# Fitting a minibinder to an archaeal tRNA-binding domain

How can a small helical protein cover exposed hydrophobic side chains while also accommodating the acids and bases around them? This is the problem posed by our target, a tRNA-binding domain-containing protein from Archaea.

Target sequence: MHFENLNLRVGKINAVKDHSNADRLYVISVDLGKISRDLQIVSGIREFYTKEELLGKNIIVLVNLESAVFRGIESNGMLLAADFSGDISLLTANGSSQGDRVFIENMNLDSEEEKITFEDWKKIKLTTLNNKVKLDNLFLKTDNEEVITDKEVSDGCNIQ

Starting binder, 80 residues: MKLSEEQKEEIAERLLEFLDGKGVPESVIDELVDMIKNGADENELFDYLLDSPLAKEYLSVSMRFELIYAIAKIFEEVNQ

In silico complex, binder last:
Amino acid sequence: MHFENLNLRVGKINAVKDHSNADRLYVISVDLGKISRDLQIVSGIREFYTKEELLGKNIIVLVNLESAVFRGIESNGMLLAADFSGDISLLTANGSSQGDRVFIENMNLDSEEEKITFEDWKKIKLTTLNNKVKLDNLFLKTDNEEVITDKEVSDGCNIQ
Amino acid sequence: MKLSEEQKEEIAERLLEFLDGKGVPESVIDELVDMIKNGADENELFDYLLDSPLAKEYLSVSMRFELIYAIAKIFEEVNQ
């Protein structure tokens, strides 16, 4: 399992709804440009963000995660966030366009987009440094900028 | 939908297998298993993990999300 097996993209949140059958979950629609105009993600971030805070936000999405069903609603990806002292900070790239690929230096961008499991995702250890996100000594970036946390976080936070 | 005793046992066994080696405190594990034995559905387990003071005190946000995902998968596979 290598970082290039992750299909990470910039997305913009189009809509946020309460999950009608799971009190603490949101159903989130993400615009990923050419990748998908409306990717549905179920997420447990309601404690940390209001719908108003989420709507229109640029976020980083793992788009090739295997689908999962949460109380009858399908989730087809995951929002990435730093886990910070009982809180979270969503990852973002505000100067980038929907669908832009997130990569590290010297990554092979021609790799196939095969589905990965949640267990596969966990094998990739991303951490924070100065509100940026790294794998070992390499920072996550788009063509335009480095990926950052949307809040100030301590160094060494894990990404989920 | 009510789970059979066999379904409850299978869900609990699969959850325990998932939790092995994860560093989750035994008190949290016991609570989750007890809830399953008493017929808790997925939403009740999600509420415990995301909102209960005990889960918030003992589990990182990352572990809580990981458990939510694992529980959803276990329930889907066991009771369709």

All structures and outcomes here are computed predictions, and no binding has been measured. Each variant is built on, and compared with, the best design so far, called the reference. Residues belong to the binder unless marked as the target's.

## Variant 1

Problem: D51, in helix 3, forms a salt bridge with target R24. Should D51G be considered a downgrade?

Solution: No, a predicted upgrade, and it becomes the reference. Glycine hardly reaches target R24. The contacts do not explain why giving up this bridge helps.

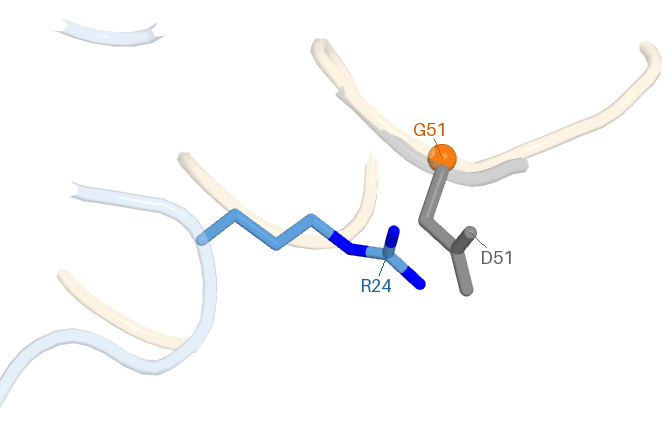
D51G beside target R24, with old side chains in gray, new ones in orange and target residues in blue. These views use one predicted model apiece and draw its polar contacts as dashes; only those that persist from model to model count as bonds in the text.

## Variant 2

Problem: D47, in helix 3, pairs with target R24 but lies near the acidic target D23. Y69, in helix 5, touches target L65, A68, F70 and F118 and hydrogen-bonds to the backbone of target E66. Characterise the outcome of D47N with Y69R.

Solution: Predicted binding improves, and both replacements carry forward. N47 hydrogen-bonds to target D23, while R69 lies against target F70 and F118. Relief of charge repulsion may explain the gain, though neither replacement is tested alone.

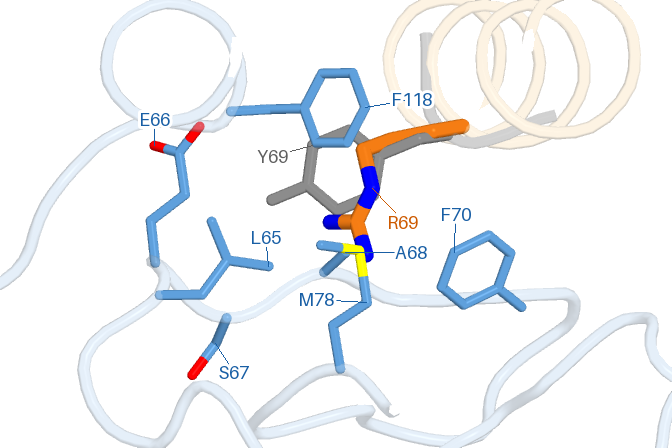
Y69R among target L65, E66, A68, F70 and F118.

## Variant 3

Problem: In helix 5, R64 grazes target E47, F48 and G86, R69 meets target F70 and F118, and E76 touches target V69. Is combining R64K, R69V and E76D an upgrade or a downgrade?

Solution: A large predicted downgrade, so the reference stands. The binder cannot be placed reliably, leaving no contacts to interpret.

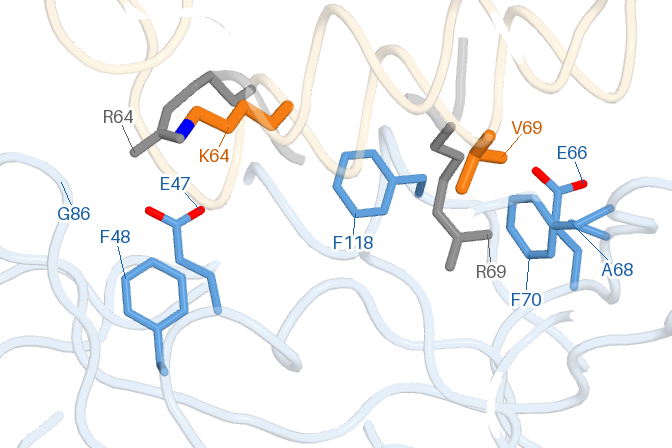
R69V and R64K near target E47, F48, F70 and F118.

## Variant 4

Problem: L50, in helix 3, rests against target R24. Does L50Y count as a downgrade?

Solution: Yes, a predicted downgrade, and it is dropped. Tyrosine keeps that contact and hydrogen-bonds to the backbone of target G44. However, N47 loses its packing against target R24, and F65 shifts from target I45 to target I88, suggesting that the ring disturbs its neighbours.

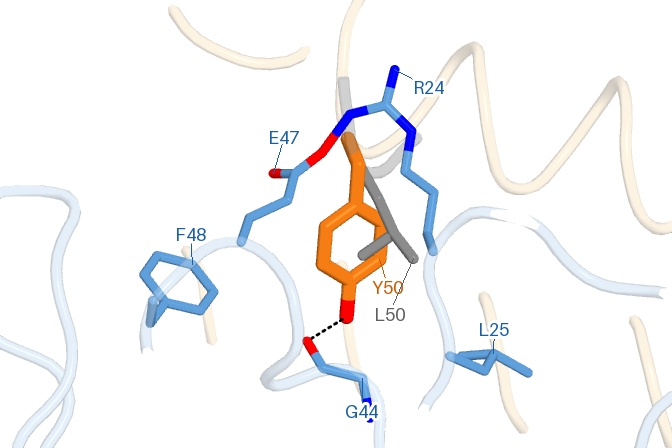
L50Y near target R24, L25 and G44.

## Variant 5

Problem: D41, in a loop, forms a salt bridge with target R71. Characterise the outcome of D41Y.

Solution: Predicted binding is impaired, so D41 stays. Tyrosine touches target R71 but cannot offset its charge. That loss probably outweighs the new links from E42 to target R71 and from S62 to target Q160.

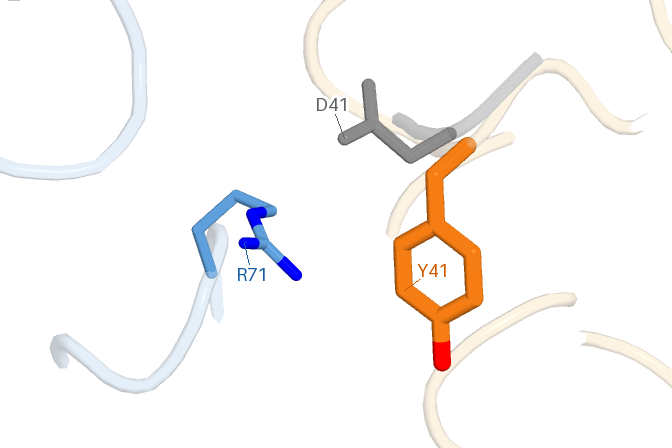
D41Y beside target R71.

## Variant 6

Problem: In helix 5, V61 nestles against target F48, G86 and I88, while I68 and A72 touch target F70. Are V61K, I68V and A72I together an upgrade or a downgrade?

Solution: A large computed downgrade, and none is kept. No dependable bound arrangement emerges. Lysine's charge may suit the hydrophobic patch poorly, but its effect is not isolated.

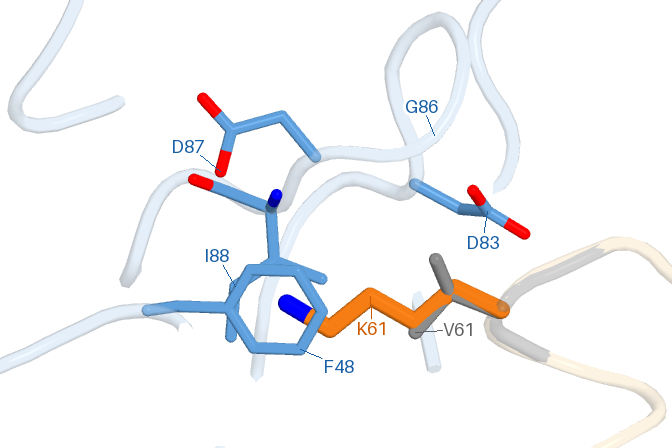
V61K, laid onto the reference's pose, near target F48, G86 and I88.

## Variant 7

Problem: N47 hydrogen-bonds to target D23 and touches target R24. Should N47F be considered a downgrade?

Solution: Yes, a large predicted downgrade, so N47 stays. Phenylalanine still touches target R24 but offers no hydrogen bond, and F65 loses contact with target I45. A neutral polar group seems best suited to the neighbouring acid.

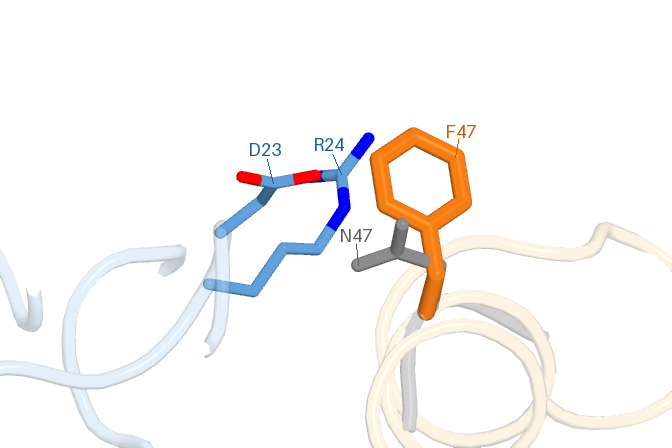
N47F beside target D23 and R24.

## Variant 8

Problem: F46, in helix 3, touches target L25, L50 touches target R24, and A72 touches target F70. Characterise the combined outcome of F46L, L50N and A72W.

Solution: Predicted binding is severely impaired, and the reference holds. The binder's placement becomes uncertain, so crowding by tryptophan and lost hydrophobic packing are only possibilities.

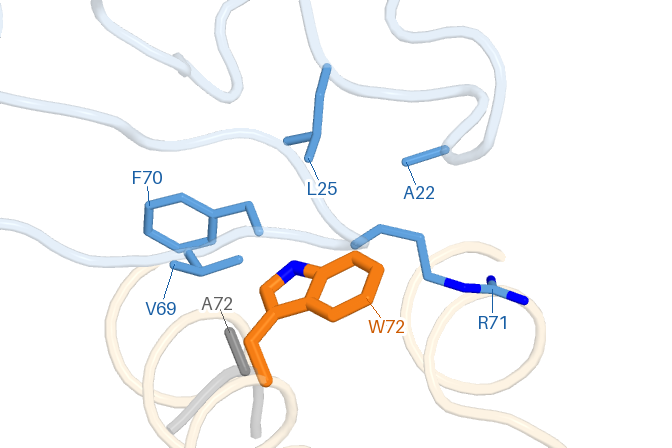
A72W near target V69, F70 and R71.

## Variant 9

Problem: S62, in helix 5, touches target Q160 and hydrogen-bonds to target D83 through both backbone and side chain. Is S62Y an upgrade or a downgrade?

Solution: A modelled downgrade, so S62 stays. Tyrosine keeps the backbone bond and the packing but loses the side-chain bond. Its hydroxyl probably sits too far out to replace serine's.

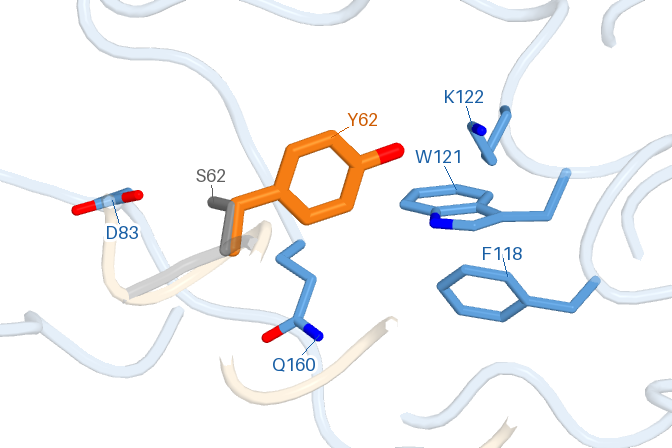
S62Y near target D83, W121 and Q160.

## Variant 10

Problem: F18, in helix 1, grazes target E119. E42, in helix 3, touches target R71, and E76 touches target V69. Do F18Y, E42D and E76N amount to a downgrade?

Solution: No, a predicted upgrade, and all enter the reference. Y18 hydrogen-bonds to target E119, D42 forms a salt bridge with target R71, and N76 hydrogen-bonds to the backbone of target V69. N43 and F46 also settle against target R71, while I68 draws away from target F70. Better polar pairing plausibly helps, but no single replacement can take the credit.

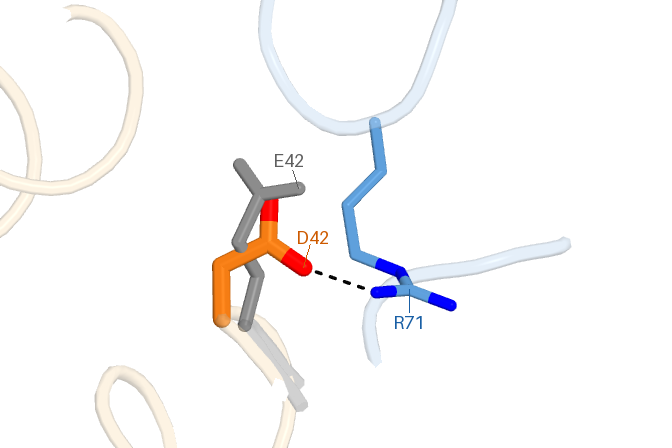
E42D beside target R71.

## Variant 11

Problem: I68 now only brushes target L25 and F70. Characterise the outcome of I68V.

Solution: Predicted binding is essentially unchanged, and I68 stays. Valine meets target F70, perhaps offsetting lost contacts between Y18 and target E119 and between F65 and target Q160.

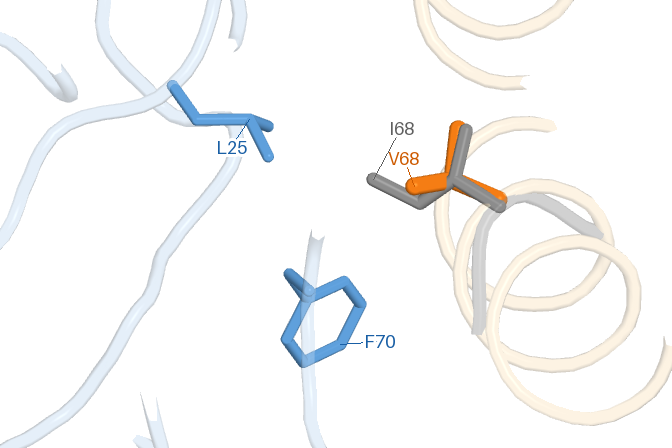
I68V beside target L25 and F70.

## Variant 12

Problem: N43, in helix 3, hydrogen-bonds to the backbone and side chain of target D23. G51 scarcely reaches target R24, and S62 bonds to target D83 and Q160. Is combining N43Q, G51Q and S62K an upgrade or a downgrade?

Solution: A predicted downgrade, and it is set aside. Q51 gains contact with target R24, but Q43 and N47 make no hydrogen bond to the side chain of target D23. K62 keeps only its backbone hydrogen bonds, and Y18 loses its bond to target E119. The longer side chains may collectively spoil the polar fit.

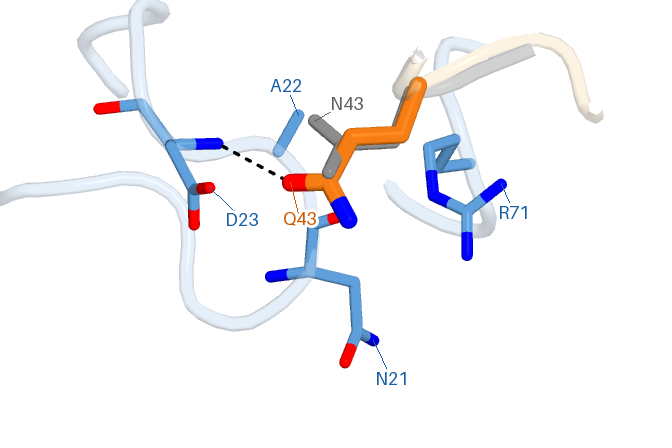
N43Q near target A22, D23 and R71.

## Variant 13

Problem: F46 lies against target L25 and R71, and R69 against target L65, F70 and F118. Should F46Y with R69G be considered a downgrade?

Solution: Yes, a large computed downgrade, and neither is kept. Y46 adds contact with target A22, whereas G69 merely grazes target F70. Uncovering the hydrophobic patch is a likely cause, and glycine may also loosen the helix, though F46Y could contribute.

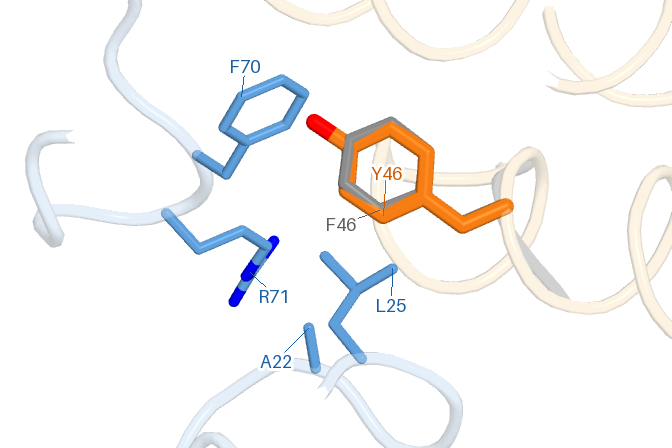
F46Y among target A22, L25, F70 and R71.

## Variant 14

Problem: L19, in helix 1, and Y58, in helix 4, make no lasting target contact, while I68 brushes target L25 and F70. Are L19M, Y58L and I68V together an upgrade or a downgrade?

Solution: Neither; the prediction is a sideways move, and the reference stands. M19 and L58 remain off the interface, and V68 again meets target F70 without evident benefit.

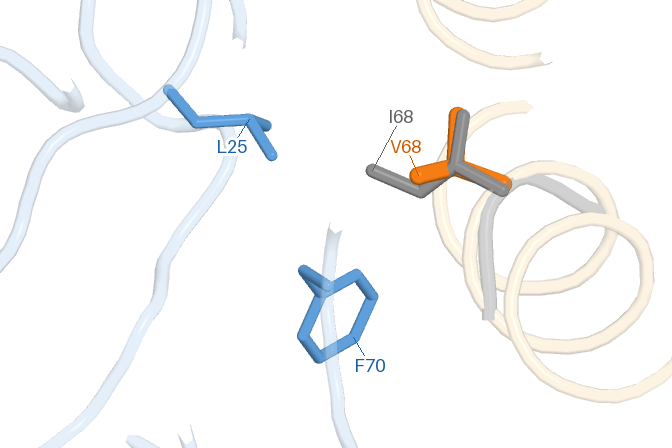
I68V near target L25 and F70.

## Variant 15

Problem: R69 spans target L65, F70 and F118, and A72 touches target F70. Characterise the outcome of R69V with A72G.

Solution: Modelled binding is impaired, and both are dropped. V69 reaches only target F118, and G72 just skims target V69. Although I68 moves against target F70, the smaller side chains probably cover too little of this patch.

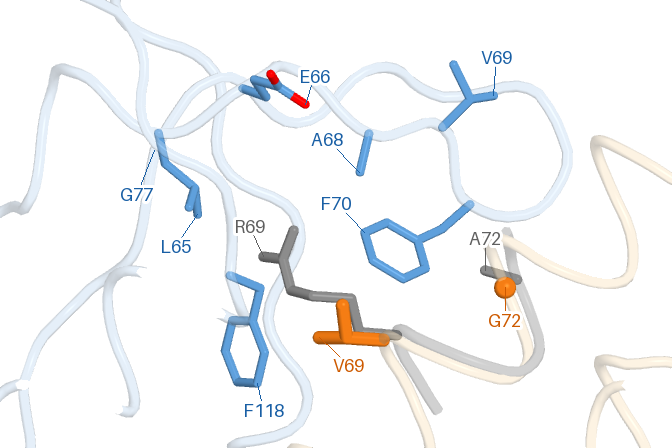
R69V and A72G near target L65, V69, F70 and F118.

## Variant 16

Problem: K56, in helix 4, forms a salt bridge with target E47. Does K56R count as a downgrade?

Solution: No, essentially a lateral move in predicted binding, so K56 stays. Arginine preserves the bridge but approaches the positive target R24, which may cancel any benefit.

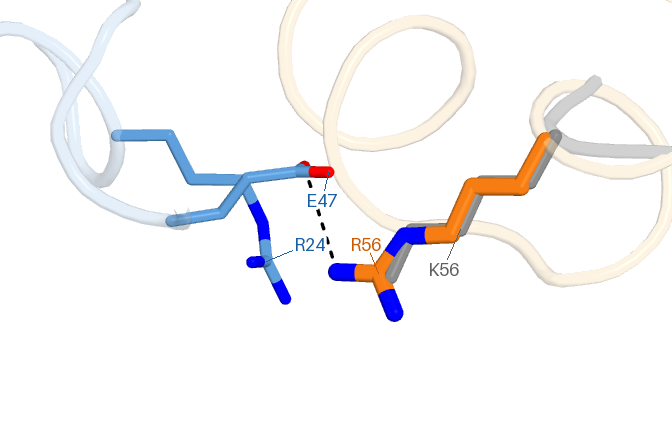
K56R near target R24 and E47.

## What this target wants

The best design is variant 10, carrying F18Y, E42D, D47N, D51G, Y69R and E76N. It is predicted to bind far better than the start, with a confidently modelled interface.

Final sequence: MKLSEEQKEEIAERLLEYLDGKGVPESVIDELVDMIKNGADDNELFNYLLGSPLAKEYLSVSMRFELIRAIAKIFNEVNQ

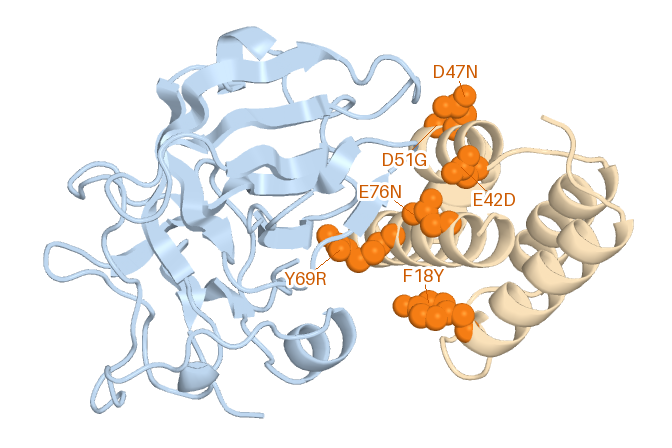
The final complex, with the target pale blue, the binder pale orange and side chains that differ from the start as orange spheres.

Along helix 5, the predictions favour covering the target's hydrophobic surface: V61 against target F48 and I88, F65 against target I45 and F48, and a long side chain at 69 with alanine at 72 over target F70. Helix 3 adds packing through F46 and L50.

Around this core, they favour mostly short polar partners: aspartates at 41 and 42 for target R71, asparagines at 43 and 47 for target D23, and serine at 62 for target D83. Y18 and N76 supply further hydrogen bonds, and glycine is preferred to aspartate at 51. Position 56 accepts lysine or arginine, and 68 isoleucine or valine.

The predictions disfavour the aromatic replacements tried at 41, 47, 50 and 62. Less certainly, because these replacements come in groups, they also argue against a charge at 61, bulk at 72 and a small side chain at 69.